Scientist: The target is the HTH-type transcriptional repressor YtrA from Candidatus Cloacimonadota.

Target sequence: MKIFNAEAPIYLQLRQHIEELILDKALQEEEAIPSIRVMSRDYKLNPITVGNALSSLVDEGILYKKRGVGMYVSPDARQLIIATRGKDFVKEKLEPVLVNARQLEVPKEELYRIIDDIYGGKDE

Starting nanobody: AVQLQASGGGFVQPGGSLRLSCAASGFTVSKANLGWFRQAPGKEREFVSAIVPIIDDTYYADSVKGRFTISRDNSKNTVYLQMNSLRAEDTATYYCAASIKVGGYGIFEEYWGQGTQVTVSS

The predicted pose of the binder on its target:
Amino acid sequence: MKIFNAEAPIYLQLRQHIEELILDKALQEEEAIPSIRVMSRDYKLNPITVGNALSSLVDEGILYKKRGVGMYVSPDARQLIIATRGKDFVKEKLEPVLVNARQLEVPKEELYRIIDDIYGGKDE
Amino acid sequence: AVQLQASGGGFVQPGGSLRLSCAASGFTVSKANLGWFRQAPGKEREFVSAIVPIIDDTYYADSVKGRFTISRDNSKNTVYLQMNSLRAEDTATYYCAASIKVGGYGIFEEYWGQGTQVTVSS
């Protein structure tokens, strides 16, 4: 199973994977996450790498520790991820693509049609 | 500057014991993820043991569980690996490593010490 690549530190990729599970509701808010031992076994990562990922998520409030019990998905986790990843996504992913689109002379009107098509598929 | 100095290796007979030390400077060992790794000639570096502060727990590779003990002394800013019941298969260069938080957004950098040689032979 190949969920990690060489382009970024593994602990950041694991962090992103956990965030994706929360966004997809595969991990529910207030749910206990697997222990470091279980995650190390399942992802074939050493405990330091797993610990780095989990510590990062706790620092940002996406996970929280219950003293003596374990770690849980924060009640506001999904909102925090959307707010944080939306900002990073726009700056780091979307803006460069739009700069390239302008360099290739893609008409602004075509970009608007693409946006309408993608967002028009949403409920409501 | 972050530095890790591993020491305490040597020659030992099978069944013997050694205690490795890793003196740290440039960070506080009590707040870092710390571990020992080893590499035998012609093999890939492998995980031996770790202390992970977020759970305040220790971890061991299956091959060393029950024989090795990782610990730290915060007053000396030092991490130890007590190795008991040593076997020939434990022969390797042992490295200590630290993963240290270097920013406000949970970014970590890895630092590696110089290795110390452990040789288990009759």
């Amino acid at each position: 199973m190949k969920i990690f690549n060489a382009e970024a530190p593994i602990y950041l990729q694991l962090r992103q994977h956990i965030e994706e599970l929360i966004l997809d509701k595969a991990l529910q808010e207030e749910e206990a996450i697997p222990s470091i031992r279980v995650m190390s076994r399942d992802y074939k990562l050493n405990p330091i790498t797993v610990g780095n990922a989990l510590s990062s998520l706790v620092d940002e409030g996406i996970l929280y520790k219950k003293r003596g019990v374990g770690m849980y998905v924060s009640p506001d986790a999904r909102q925090l991820i959307i707010a944080t990843r939306g900002k990073d996504f726009v700056k780091e992913k979307l803006e460069p693509v739009l700069v390239n689109a302008r360099q290739l002379e893609v008409p602004k009107e075509e970009l608007y049609r693409i946006i309408d098509d993608i967002y028009g598929g949403k409920d409501e | 500057a972050v530095q890790l100095q591993a020491s305490g290796g040597g020659f030992v007979q099978p069944g013997g014991s050694l205690r490795l030390s890793c003196a740290a400077s440039g960070f506080t060992v009590s707040k870092a993820n710390l571990g020992w790794f080893r590499q035998a000639p012609g093999k890939e570096r492998e995980f031996v043991s770790a202390i992970v502060p977020i759970i305040d727990d220790t971890y061991y590779a299956d091959s060393v569980k029950g024989r090795f003990t990782i610990s730290r002394d915060n007053s000396k800013n030092t991490v130890y690996l007590q190795m008991n019941s040593l076997r020939a298969e434990d022969t390797a260069t042992y490295y200590c490593a630290a993963s240290i938080k270097v920013g406000g957004y949970g970014i970590f950098e890895e630092y590696w010490g110089q290795g110390t040689q452990v040789t288990v032979s009759s």

All structures and binding outcomes here are computed predictions, not measurements.

Would Tyr105Thr/Gly106Ser, numbered sequentially along the nanobody, leave it binding the target any differently?

Colleague: Yes, it is predicted to bind more strongly, so both CDR3 substitutions stay. Gly106 makes a backbone hydrogen bond to target Ser56, whereas serine packs against that residue. Tyr105 grazes target Arg15, Ser56 and Glu60, and threonine only brushes Asp59. Binder Ile54 loses contact with target Leu54. The serine's packing may help, but neither substitution is tested alone.

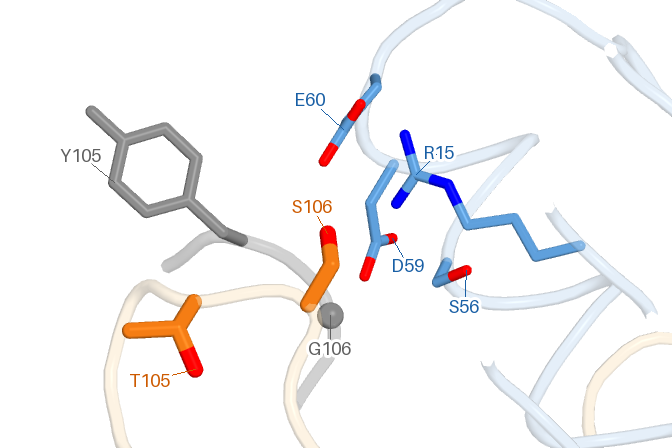
Tyr105Thr/Gly106Ser, with old side chains gray, new ones orange, and target Arg15, Ser56, Asp59 and Glu60 blue. Each close-up shows one of several predicted models, with close polar atoms joined by dashes; the text goes by what most predictions agree on, which may be fewer bonds.

Scientist: How would Val52Ile/Phe108Ser change the binder's engagement with the target?

Colleague: It greatly weakens predicted engagement. In CDR2, Ile52 keeps target Pro47 and adds Ile36. In CDR3, Ser108 retains phenylalanine's backbone hydrogen bond and packing with target Tyr11 but loses Asn52 and Ser55. Binder Asn33 and Ile54 also lose target Ile48 and Met71, respectively. The losses probably outweigh the gain.

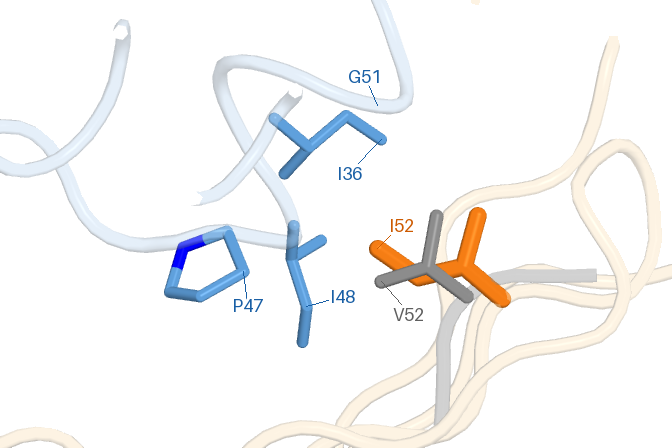
Val52Ile beside target Ile36, Pro47 and Ile48.

Scientist: Is Ile107Met/Phe108Gly an upgrade?

Colleague: No, a large predicted downgrade. Ile107 only grazes target Tyr11 and Leu12, while Phe108 rests against Tyr11, Asn52 and Ser55. Glycine removes the ring and may loosen CDR3, but the variant cannot be placed reliably, so its contacts are unknown.

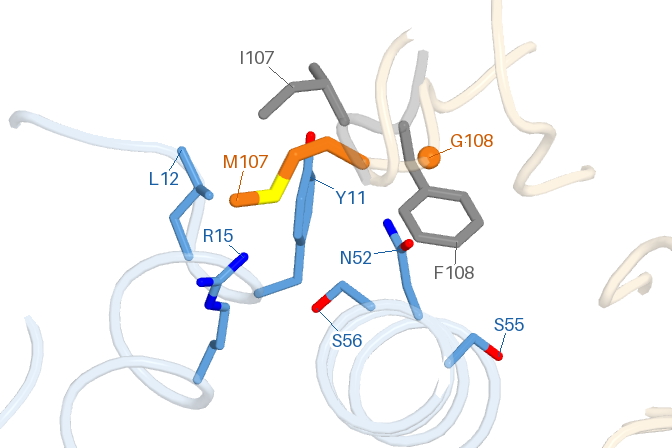
Ile107Met/Phe108Gly with target Tyr11, Leu12, Asn52 and Ser55.

Scientist: I'm curious whether Thr58Asp/Phe108Leu holds the target more firmly than the best design so far.

Colleague: No, less firmly in the prediction. CDR2 position 58 loses its faint touch on target Arg37. Leu108 keeps target Tyr11 and Asn52 but not Ser55. Binder Asn33, Val52 and Ser106 also lose packing, suggesting a wider disturbance that either substitution could cause.

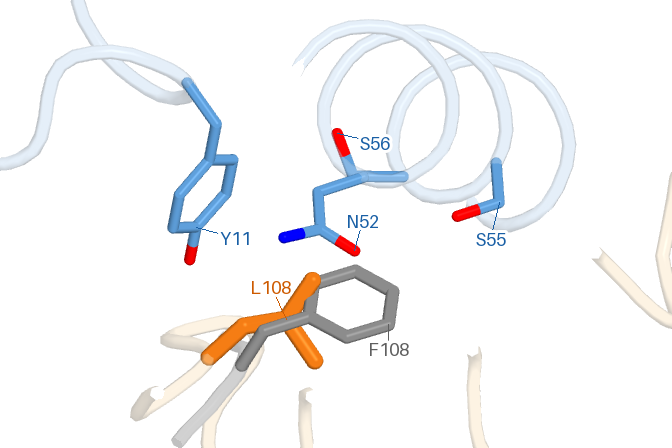
Phe108Leu beside target Tyr11, Asn52 and Ser55.

Scientist: True or false: Ile55Leu/Phe108Pro would cost some binding.

Colleague: True, much of the predicted binding is lost. Ile55, in CDR2, sits against target Ile36 and Met71, and no dependable arrangement emerges for the variant. Proline restricts the backbone and lacks an amide hydrogen, which could upset position 108's bond to target Tyr11.

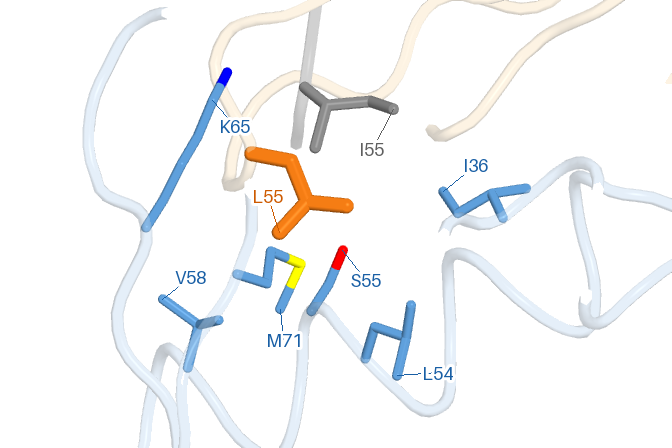
Ile55Leu with target Ile36, Lys65 and Met71.

Scientist: Would Leu34Val/Ile107Leu bind any differently from the best design so far?

Colleague: Yes, more strongly as modelled, and both are carried forward. CDR1 position 34 skims target Ile48 either way. Leu107 turns glancing contacts with target Tyr11 and Leu12 into packing on Leu12, perhaps because its branching fits that hydrophobic neighbour better. Binder Ser106 also gains a backbone hydrogen bond to target Ser56 and contact with Glu60.

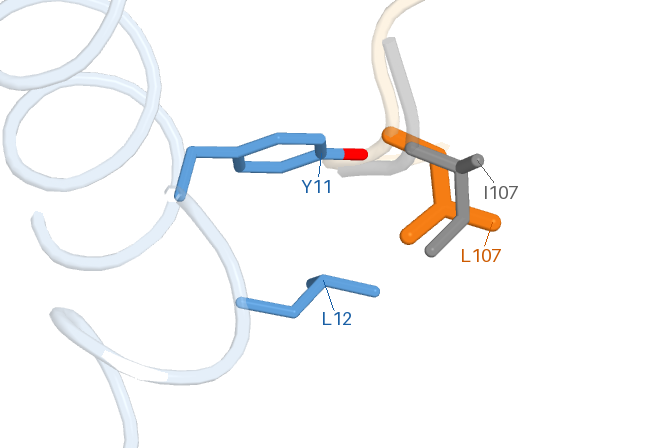
Ile107Leu beside target Tyr11 and Leu12.

Scientist: How would Tyr59Ile/Ser99Leu change engagement?

Colleague: Predicted engagement weakens sharply. Tyr59, in CDR2, lies across target Ile36, Arg37 and Pro47, and Ser99, in CDR3, hydrogen-bonds to target Asn52. Losing the ring or the serine hydroxyl could hurt, but the new complex is too uncertain to tell.

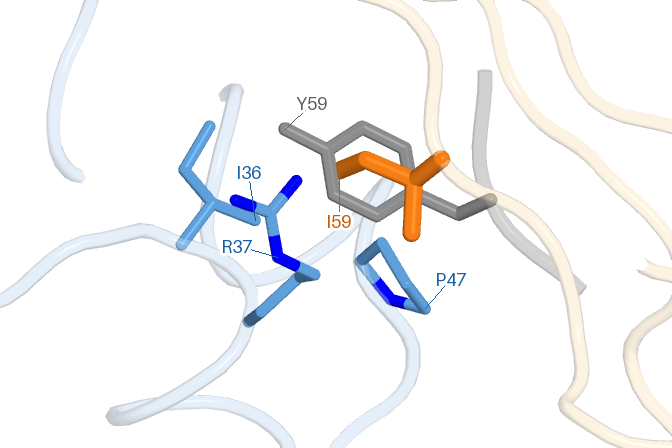
Tyr59Ile with target Ile36, Arg37 and Pro47.

Scientist: Is Val52Ile/Ile55Asp an upgrade?

Colleague: Yes, a predicted upgrade, and it becomes the best design so far. The larger Ile52 reaches target Ile36 as well as Pro47, while Asp55 keeps target Ile36 but gives up Met71. Ile52's extra packing may compensate. Since it is tolerated here, its earlier setback more likely reflects Phe108Ser or that pairing.

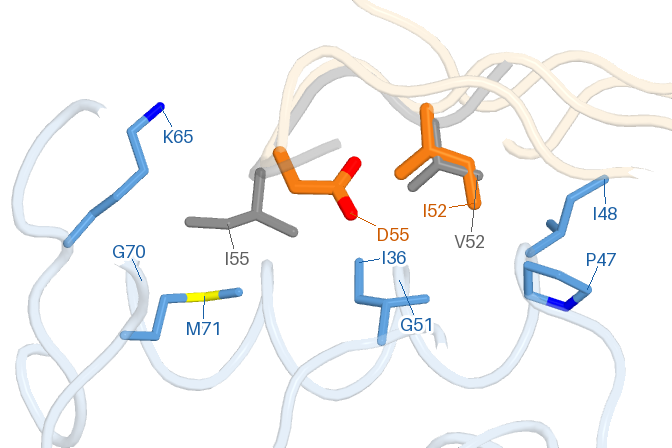
Val52Ile/Ile55Asp beside target Ile36, Pro47 and Met71.

Scientist: I'd like to know whether Gly35Thr/Tyr59Gly leaves the target bound more firmly.

Colleague: No, far less firmly, by the prediction. Gly35, in CDR1, just reaches target Ile48, so threonine might crowd that spot, while Gly59 removes the side chain covering target Ile36, Arg37 and Pro47. Without a trustworthy pose, both explanations are tentative.

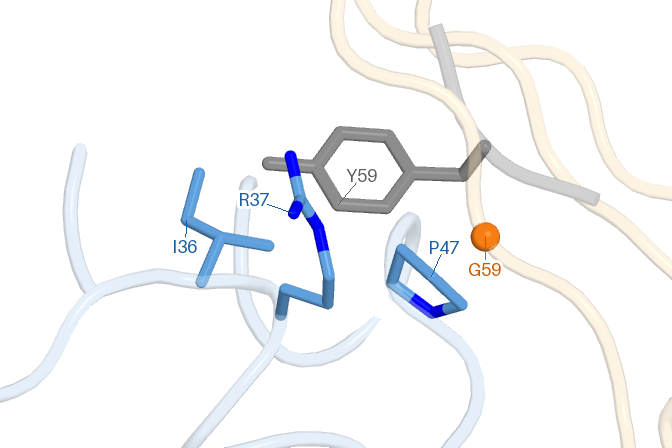
Tyr59Gly with target Ile36, Arg37 and Pro47.

Scientist: True or false: Ser106Leu/Phe108Asp would cost some binding.

Colleague: True, predicted binding falls. By this step Ser106 hydrogen-bonds to target Ser56 and Glu60. Leucine abandons both and settles against target Tyr11 and Asn52, where Phe108 otherwise sits. Asp108 loses the backbone bond and merely skirts target Pro9, Tyr11 and Leu12. The loop seems to shift, and a new hydrogen bond from binder Lys101 to target Ser55 apparently cannot compensate.

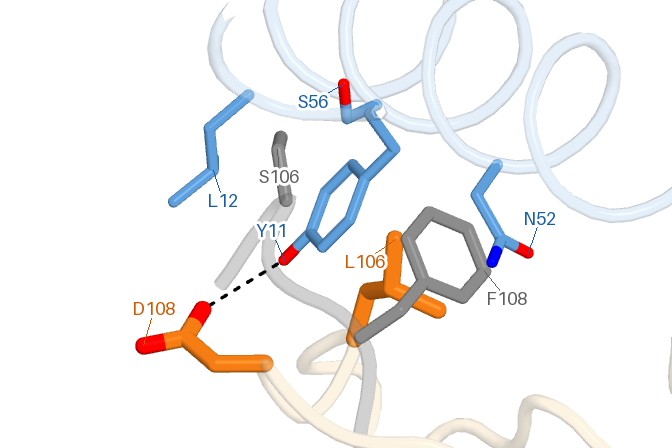
Ser106Leu/Phe108Asp, with the old binder laid onto the new pose, near target Tyr11, Leu12, Asn52 and Ser56.

Scientist: Would Asp55Arg/Ser106Asp bind any differently?

Colleague: Yes, it is expected to bind much more weakly. Arg55 keeps target Ile36 and regains Met71. Asp106 forms a salt bridge with target Arg15, but loses serine's hydrogen bonds and puts negative charge beside target Glu60, which plausibly repels it. Binder Phe108 also loses target Ser55.

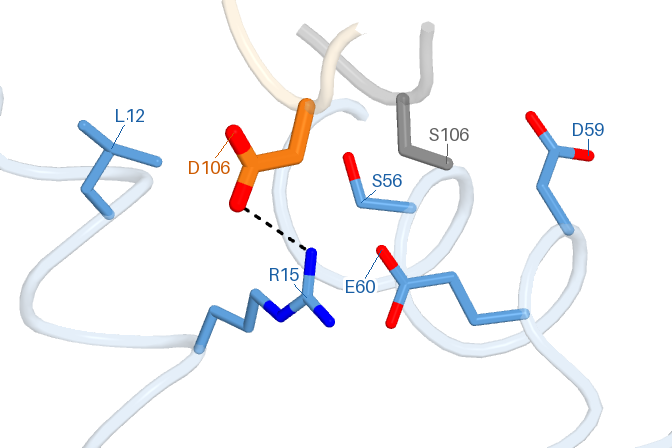
Ser106Asp beside target Arg15, Ser56 and Glu60.

Scientist: What would Tyr59Asn/Ser106Tyr do to engagement?

Colleague: It greatly weakens modelled engagement. Asn59 retains target Pro47 but loses Ile36 and Arg37. Tyr106 spreads over target Leu12, Arg15, Ser56 and Glu60 without serine's hydrogen bonds, and binder Phe108 again loses target Ser55. Added bulk seems a poor exchange for those interactions.

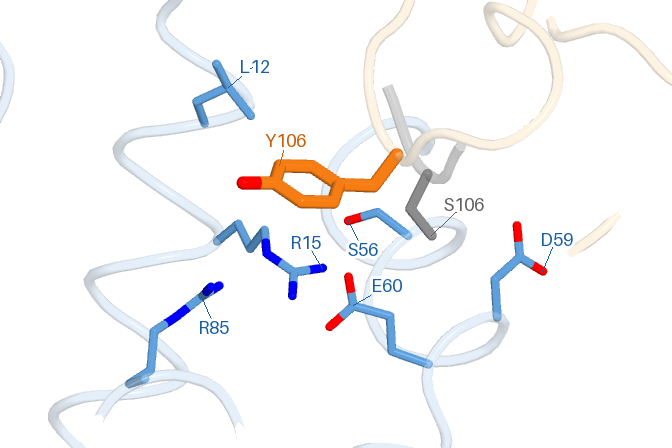
Ser106Tyr beside target Leu12, Arg15, Ser56 and Glu60.

Scientist: Is Asp57Trp/Tyr59Val an upgrade?

Colleague: No, a steep predicted downgrade. In CDR2, Trp57 trades a salt bridge with target Arg37 for packing against Ile36 and Arg37. Val59 reaches only target Pro47, and binder Thr58 loses its backbone hydrogen bond to target Arg37. Tryptophan apparently cannot replace the combined charge pairing, hydrogen bond and tyrosine packing around that arginine.

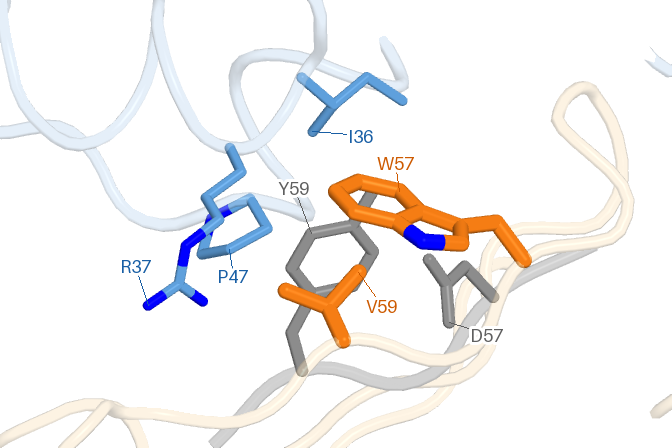
Asp57Trp/Tyr59Val beside target Ile36, Arg37 and Pro47.

Scientist: I wonder whether Ser106Asn/Phe108Ala holds the target more firmly.

Colleague: No, the predicted hold is less firm. Asn106 keeps a hydrogen bond to target Glu60 but loses Ser56. Ala108 keeps target Tyr11 yet seems too short for Asn52 and Ser55. Binder Ile52 gains target Ile48, evidently without offsetting the losses.

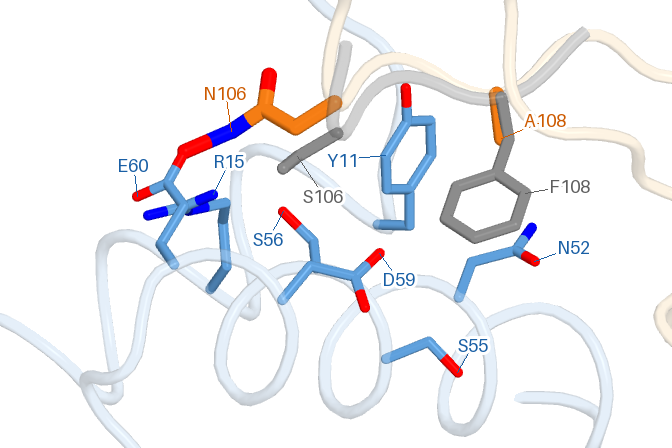
Ser106Asn/Phe108Ala beside target Tyr11, Asn52, Ser56 and Glu60.

Scientist: True or false: Pro53Val/Phe108Val would cost some binding.

Colleague: False; it gains predicted binding, and both stay. CDR2 position 53 has no consistent target contact before or after. Val108 keeps the backbone bond to target Tyr11 and packing on Tyr11 and Asn52, losing Ser55, while binder Ile52 gains target Ile48. Leu108 has the same partners as valine in a step that fares worse, so those contacts alone don't explain the gain. Removing proline might let CDR2 settle differently.

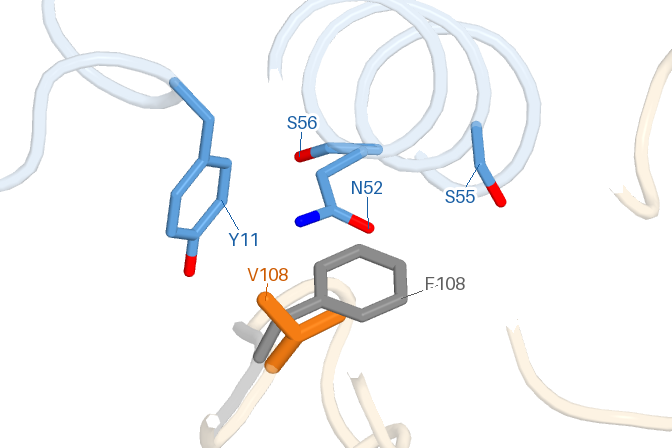
Phe108Val beside target Tyr11, Asn52 and Ser55.

Scientist: Which design is best overall?

Colleague: The one carrying Leu34Val/Val52Ile/Pro53Val/Ile55Asp/Tyr105Thr/Gly106Ser/Ile107Leu/Phe108Val. It is predicted to bind far better than the start, with a confidently modelled interface.

Final sequence: AVQLQASGGGFVQPGGSLRLSCAASGFTVSKANVGWFRQAPGKEREFVSAIIVIDDDTYYADSVKGRFTISRDNSKNTVYLQMNSLRAEDTATYYCAASIKVGGTSLVEEYWGQGTQVTVSS

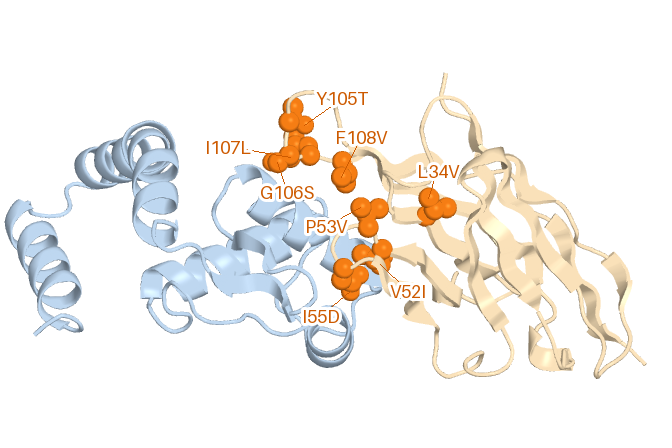
The final complex, with the target pale blue, the binder pale orange and changed side chains as orange spheres.

Scientist: What does this target want from a binder?

Colleague: The predictions favor hydrophobic cover around target Pro47 and Ile48, supplied by framework Phe37 and Phe47 with CDR2 Ala50 and Ile52. Binder Ile54 packs against target Ser55, Val58 and Met71. Around target Arg37, they favor an acidic residue at binder position 57, a backbone bond from 58 and tyrosine's broad ring at 59.

The polar contacts pair binder Asn33 and Ser99 with target Asn52, and binder Lys101 with target Asp59. A small serine suits binder position 106, where it finally hydrogen-bonds to target Arg15, Ser56 and Glu60. Beside it, the predictions favor Leu107 against target Leu12, and a hydrophobic residue such as valine at 108 that reaches target Asn52 and preserves the backbone bond to Tyr11.

They disfavor designs that shrink binder Tyr59, put bulk or negative charge at 106, or place glycine, proline, alanine, serine or aspartate at 108. Every substitution comes paired with another, so these single-position preferences remain inferences.